Student: The target is a DUF2294 domain-containing protein from the Terrabacteria group.

Target sequence: MSKISIATEQLEKILSPKIKSIYKKQLEHQLSNISYRLFERTLVVILEGTVTPPEQLLKQSNCQQLAEQVRRAIDRIIQPQIKTTIEEAMNVKVIDFLSDTTIDTNRTAAIAIFEFHPKTDSDEK

Starting binder: MSEKERSEEKLKKVREALSSPKTKGKDGEKNIVNSIKILEEALDTEQFLRVYNKLFRVPAGSDSYEEYVEKLMEIVKKVLFQ

Modelled complex:
């Protein structure tokens, strides 16, 4: 737990401003929160508040299939930029990047698998 | 086909689709929903999302559907030719 909490604060400082900027630039949208969990070669990112107001309108209007189509379009543009941001900010190679969004709970989960163990302040030895 | 010709074709396609909608009137939410469907089908993903970002700024449910279409078409044109 202590390694995770130290890495988490560092990840928030490094990644959160950049990831928020992606959503602001691409969608003019503000996220509620971003949480990180790093273990071994795996980074889990939980993004809260990723569903946009027009998507919520589509759900309200019983246009669920269109809402899902819009979400796929959004994620196709946003998720590669998140992957690249992680690679550049952490100086790592991401060999797998998996993500999905639950519109009903307004949450996106992303998992990045690294080629090698990422370096952190706690790994300097 | 040139990028300008592609953009002109997309503009024409969007205007034609908006000109034959079944949900005309003062219901701004229905106009936005229909516009999302038309735009997602006609535009490339990045172009779609740039218009999408501005949809709530169009005065949906304004004085007339024709006014709504013209304002939306100005946004689409700016995205396609910028």
């Amino acid at each position: 737990m202590s390694k995770i909490s130290i890495a988490t604060e560092q990840l928030e400082k490094i990644l959160s401003p950049k990831i928020k900027s992606i959503y602001k630039k691409q969608l003019e949208h503000q996220l509620s929160n971003i949480s990180y969990r790093l273990f071994e070669r795996t980074l889990v990112v939980i993004l809260e508040g990723t569903v946009t107001p027009p998507e919520q309108l589509l759900k309200q209007s019983n246009c669920q299939q269109l809402a899902e189509q819009v979400r796929r379009a959004i994620d196709r543009i946003i998720q590669p930029q998140i992957k690249t941001t992680i690679e550049e900010a952490m100086n790592v190679k991401v060999i797998d990047f998996l993500s999905d969004t639950t519109i009903d709970t307004n949450r996106t989960a992303a998992i990045a698998i690294f080629e090698f163990h990422p370096k952190t302040d706690s790994d300097e030895k | 086909m040139s990028e300008k010709e592609r953009s002109e074709e997309k503009l024409k396609k969007v205007r034609e689709a908006l000109s034959s909608p079944k949900t005309k009137g003062k219901d701004g939410e229905k106009n936005i929903v229909n516009s999302i469907k038309i735009l997602e089908e006609a535009l490339d993903t990045e172009q779609f999302l740039r218009v999408y970002n501005k949809l709530f700024r169009v005065p949906a449910g304004s004085d007339s559907y024709e006014e709504y279409v013209e304002k939306l078409m100005e946004i689409v044109k700016k995205v396609l030719f910028q």

Tutor: All the structures and binding outcomes here come from computation, and none is a measurement.

Student: The first trial is Y52E. Briefly, what does it do to binding?

Tutor: It severely impairs predicted binding. In the parent, Y52 on binder helix 3 rests against the target's T52, P54, V70 and I74, and hydrogen bonds to T52 and the backbone of E55. With glutamate, the binder cannot be placed reliably. Losing the ring and putting a charge among mostly nonpolar groups is probably costly.

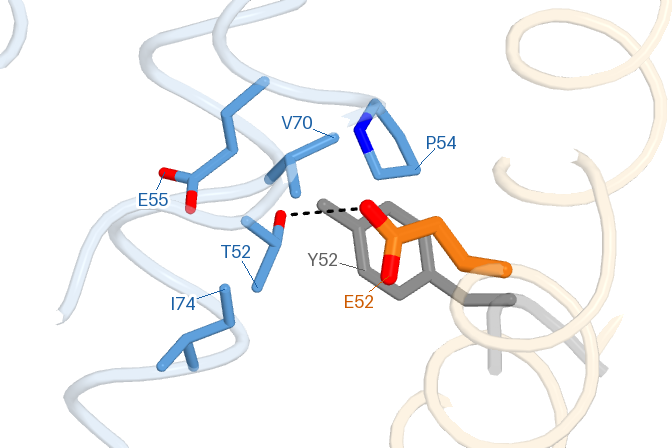
Y52E near target T52, P54, E55, V70 and I74, with the old side chain gray, the new one orange and target residues blue. Only one of the repeated predictions is pictured each time, with dashes for its possible hydrogen bonds; some don't hold up in repeat predictions, and the text doesn't count them.

Student: Where does the variant with I36W and E46Y land relative to the parent?

Tutor: Far below it in the predictions. Binder I36, on helix 2, sits against target L58 and L66, while E46 on helix 3 only grazes target I77. The variant's position is uncertain. Tryptophan may be too bulky between those leucines, but either substitution could be responsible.

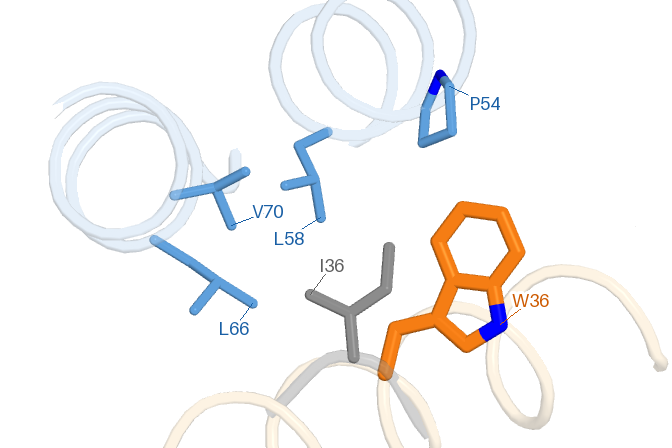
I36W, overlaid on the parent's pose, near target L58 and L66.

Student: Is binding lost with K37P and Y52M?

Tutor: Yes, predicted binding declines sharply. Methionine keeps only target P54 from the tyrosine's partners and makes neither hydrogen bond. On helix 2, proline presses against target L66, which lysine only brushed, but proline also tends to disrupt helices. Both substitutions may contribute.

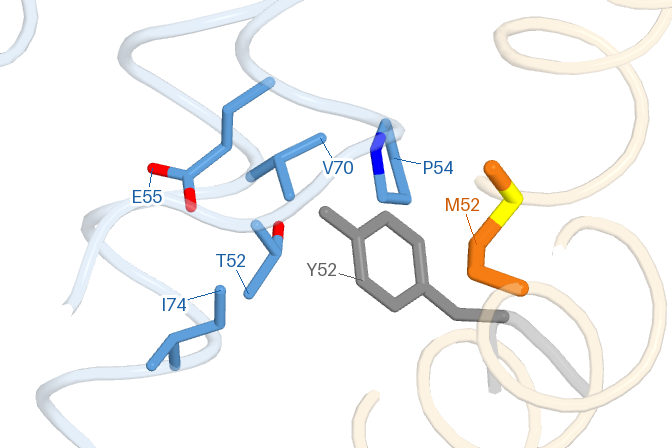
Y52M beside target T52, P54, V70 and I74.

Student: Does Y52V improve complementarity with the target?

Tutor: No, modelled binding worsens. Valine touches only target P54, apparently too short to reach V70 and I74, and its side chain cannot hydrogen bond. The neighboring binder residue N53 also loses its hold on target Q26 and L27.

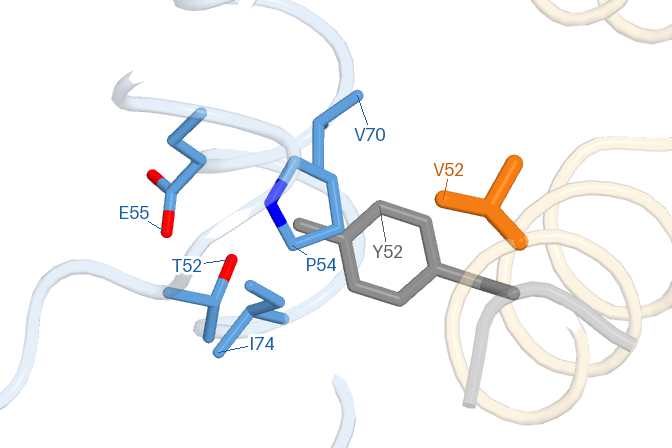
Y52V with target P54, V70 and I74.

Student: Would E40Q with F56I make the binder better?

Tutor: Probably not; predicted binding looks about the same. Binder position 40 stays at the fringe, near target Q69. At 56, on helix 3, isoleucine keeps target P53 and L57 but gives up P54. Hydrogen bonds from binder T45 to target R76 and binder N53 to the target's Q26 backbone also disappear, so neither seems essential. The parent stays.

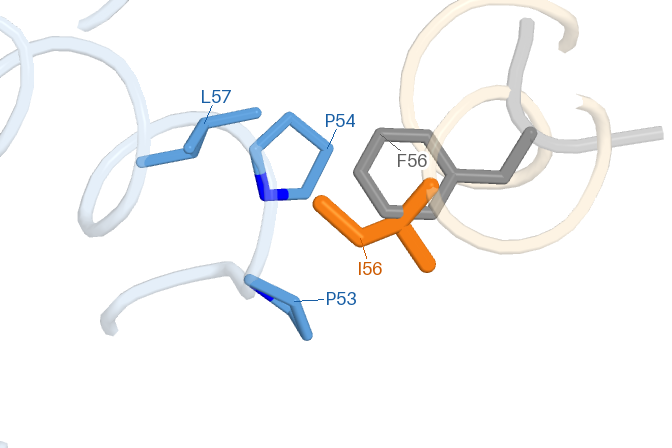
F56I beside target P53, P54 and L57.

Student: Can L49K be regarded as beneficial for engaging the target?

Tutor: No, it is predicted to be highly detrimental. Binder L49, on helix 3, nestles against target I74 and I77. Lysine leaves no dependable arrangement of the complex, plausibly because those isoleucines offer nothing to compensate for burying a charge.

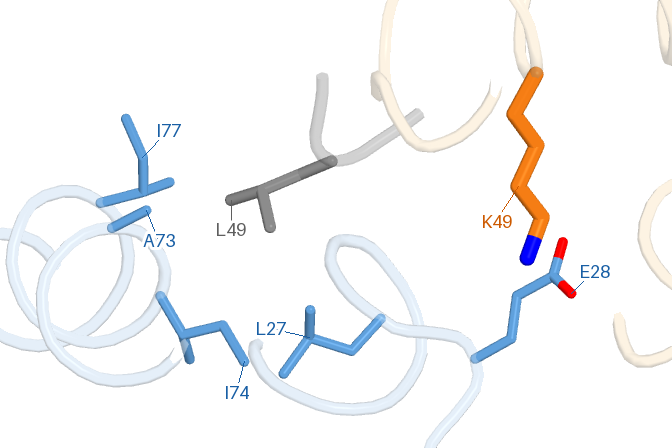
L49K, superimposed on the parent's pose, near target I74 and I77.

Student: What is the short answer on E29D with Y52I?

Tutor: They impair predicted binding. On binder helix 2, aspartate touches target L57 just as glutamate did. Isoleucine at 52 keeps only target V70, the binder shifts, and its T45 leaves target I77. The lost tyrosine contacts are the likelier cause, though the pair doesn't isolate them.

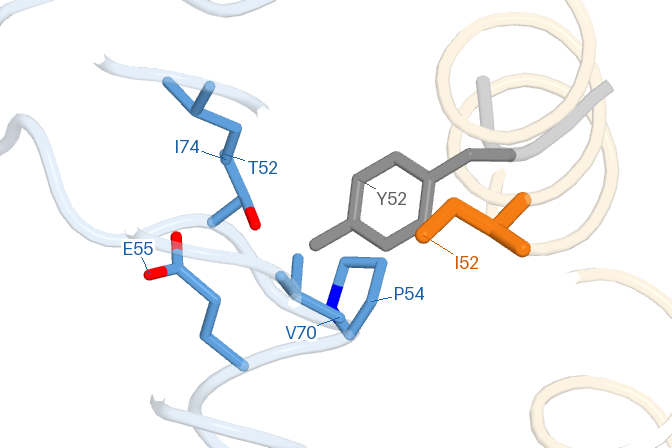
Y52I among target T52, P54, V70 and I74.

Student: How does Y52F compare with the parent?

Tutor: It falls below it in predicted binding. The ring still meets target P54 and V70 and lies against E55, but both hydrogen bonds go, along with the packing against T52 and I74. Since only the hydroxyl is removed, I infer that this group helps seat the ring.

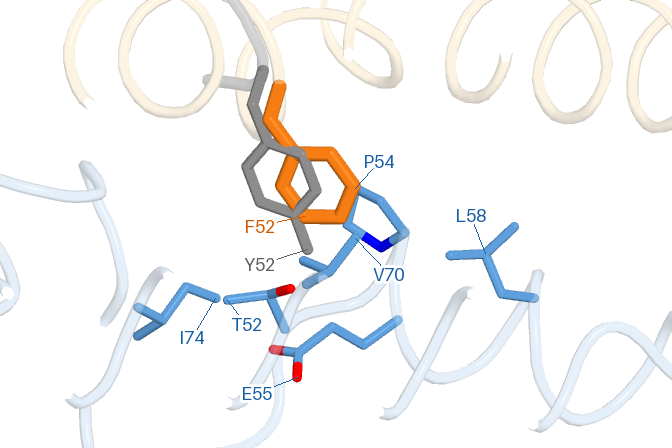
Y52F with target T52, P54, E55, V70 and I74.

Student: Do V33Y and L49Y cost any binding?

Tutor: Yes, predicted binding drops steeply. In the parent, V33 on helix 2 contacts target L57 and L58, and L49 contacts target I74 and I77. The variant has no trustworthy placement. Large rings may crowd sites that held compact aliphatic side chains, but I cannot divide the blame.

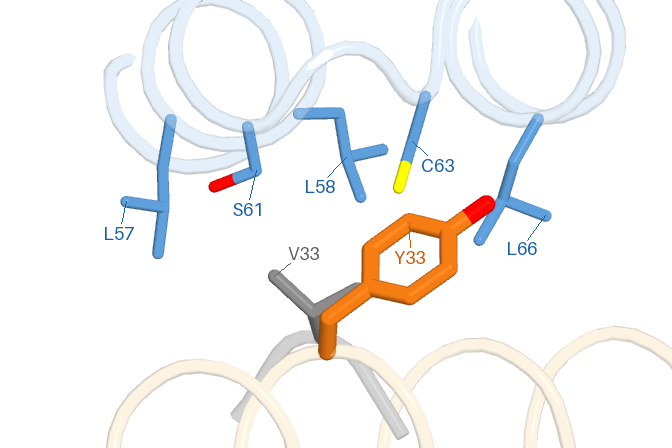
V33Y, laid over the parent's pose, near target L57 and L58.

Student: Does N53F give a better fit to the target?

Tutor: No, computed binding worsens. Binder N53, on helix 3, hydrogen bonds to the backbone of target Q26 and touches L27. Phenylalanine keeps L27 and reaches I77, but loses that bond, and binder T45 comes away from target A73, R76 and I77. The bulky ring may gain its contact at the expense of the helix's seating.

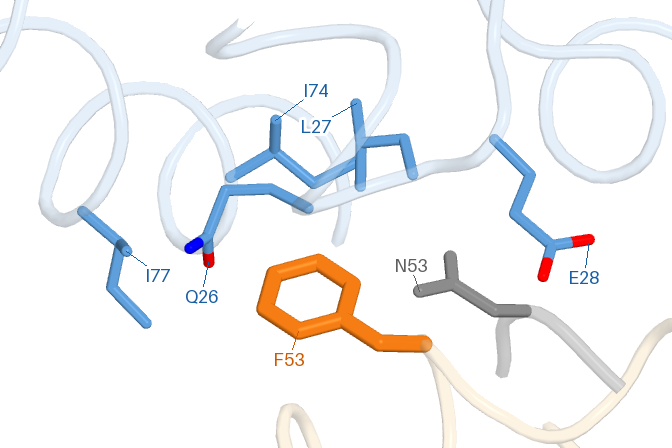
N53F near target Q26, L27 and I77.

Student: Would E29W together with Y52V make a better binder?

Tutor: Probably not; predicted binding looks far worse. The parent's E29 touches target L57 and its Y52 spans T52 to I74, whereas the variant cannot be positioned with confidence. Y52V alone did less harm, so tryptophan appears to add to the damage, perhaps through its bulk.

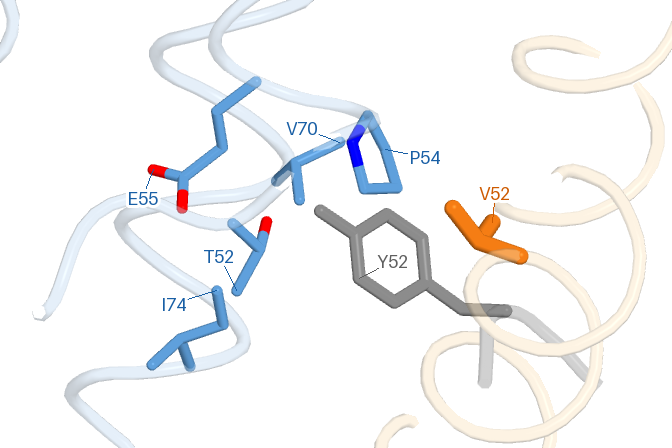
Y52V beside target T52, P54, V70 and I74.

Student: Can Y52H be considered beneficial?

Tutor: No, it is roughly inconsequential in the predictions, so tyrosine stays. Histidine retains the hydrogen bond to target T52 and contact with P54, though not V70 or I74. Set beside phenylalanine, this suggests that a polar link to T52 can make up for reduced packing.

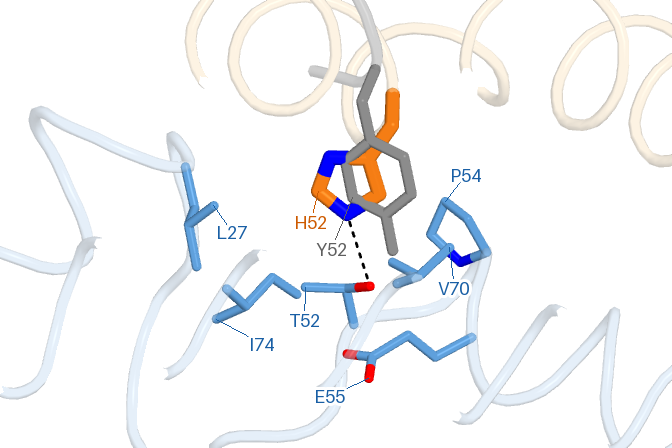
Y52H with target T52, P54, V70 and I74.

Student: In brief, how do E29R and L49N affect binding?

Tutor: They greatly impair predicted binding. The parent touches target L57 through E29, and I74 and I77 through L49; the variant's contacts are too uncertain to read. Asparagine is near leucine's size but polar, likely a poor match for isoleucines. The charge reversal at 29 could also matter.

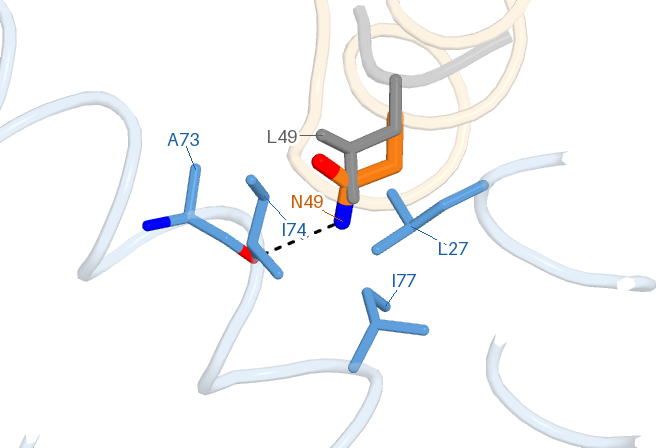
L49N near target A73, I74 and I77.

Student: Where does L49S land against the parent?

Tutor: Far below it in predicted binding, with no reliable placement. Serine is uncharged, so charge alone cannot explain the sensitivity of binder position 49. More likely, target I74 and I77 need a nonpolar side chain to cover them.

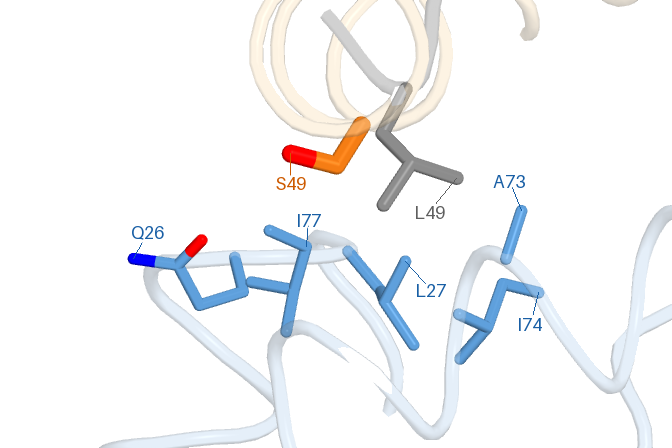
L49S beside target I74 and I77.

Student: Is binding lost with V33I and L49V?

Tutor: No, predicted binding is gained, and this variant becomes the parent. Isoleucine at 33 keeps target L57 and L58 and extends to C63. Valine at 49 keeps target I74 and I77 and adds A73. Both stay aliphatic and differ by just a carbon, which probably refines the fit, but neither can be credited alone.

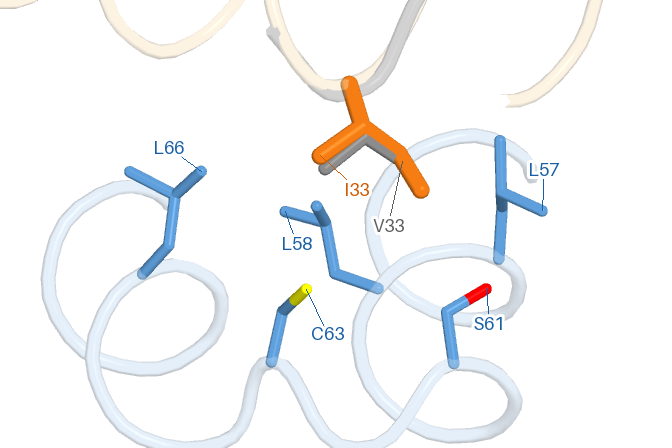
V33I with target L57, L58 and C63.

Student: Does Y52L improve complementarity in this new parent?

Tutor: No, modelled binding is about unchanged, and tyrosine is kept. Leucine loses target L27 and T52, including the hydrogen bond, but holds P54, V70 and I74, while binder K54 gains a salt bridge to target E28. Covering that nonpolar patch may substitute for the polar link, although the changed parent complicates comparison with earlier substitutions here.

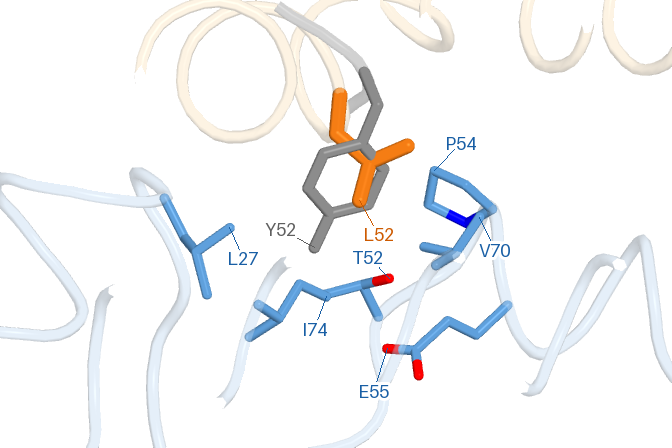
Y52L among target T52, P54, V70 and I74.

Student: Would N53V make the binder better?

Tutor: Probably, yes; predicted binding improves, and the variant becomes the parent. Before the substitution, binder N53 hydrogen bonds to the backbone of target L27 and touches T52 and P54. Valine trades these for nonpolar contact with L27, and binder T45 gains packing against target R76. Unlike phenylalanine in the earlier parent, valine may be small enough to meet L27 without unseating T45.

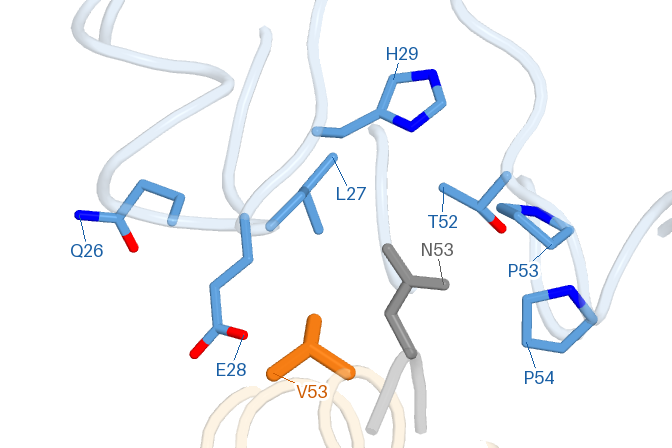
N53V near target L27, T52 and P54.

Student: Can R57K be regarded as beneficial?

Tutor: No, it makes little predicted difference, so arginine stays. At this position on binder helix 3, either residue forms a salt bridge with target E28. The positive charge seems to matter more than the group carrying it.

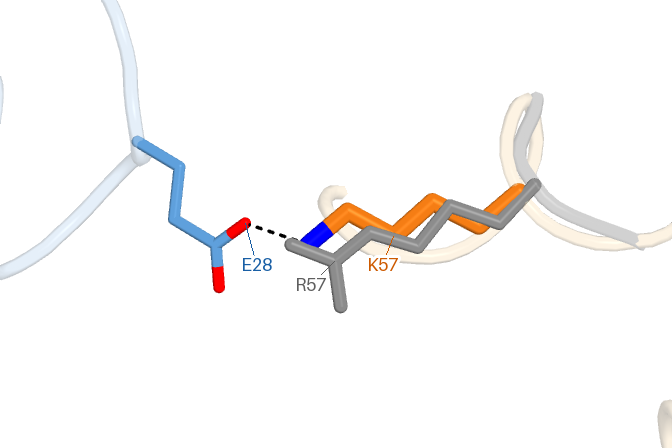
R57K beside target E28.

Student: Which design comes out best, then?

Tutor: The one carrying V33I, L49V and N53V. Its predicted binding is far better than the starting design's, and its interface is modelled with confidence.

Final binder: MSEKERSEEKLKKVREALSSPKTKGKDGEKNIINSIKILEEALDTEQFVRVYVKLFRVPAGSDSYEEYVEKLMEIVKKVLFQ

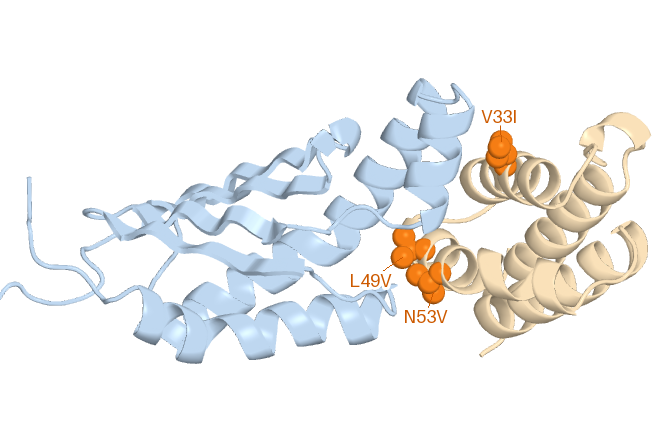
The final complex, with the target pale blue, the binder pale orange and the side chains that differ from the start as orange spheres.

Student: What does this target want from a binder?

Tutor: The predictions favor a largely nonpolar face built from helices 2 and 3. On helix 2, aliphatic I32, I33 and I36 cover the target's L57, L58 and L66. On helix 3, T45, F48 and V49 meet the target helix bearing V70, A73 and I77, and position 49 does best when compact and hydrophobic. A small nonpolar side chain at 53 suits target L27, while F56 covers target P53, P54 and L57.

At binder position 52, the predictions favor a hydrogen bond to target T52 or packing across P54, V70 and I74. Tyrosine supplies both, and histidine and leucine each do about as well with one. Positive charges at binder positions 54 and 57 pair with target E28.

They disfavor glutamate, valine or phenylalanine at 52, lysine or serine at 49, and phenylalanine at 53. Large aromatics at 29, 33, 36, 46 and 49, and proline at 37, also look risky, though that evidence comes only from paired substitutions.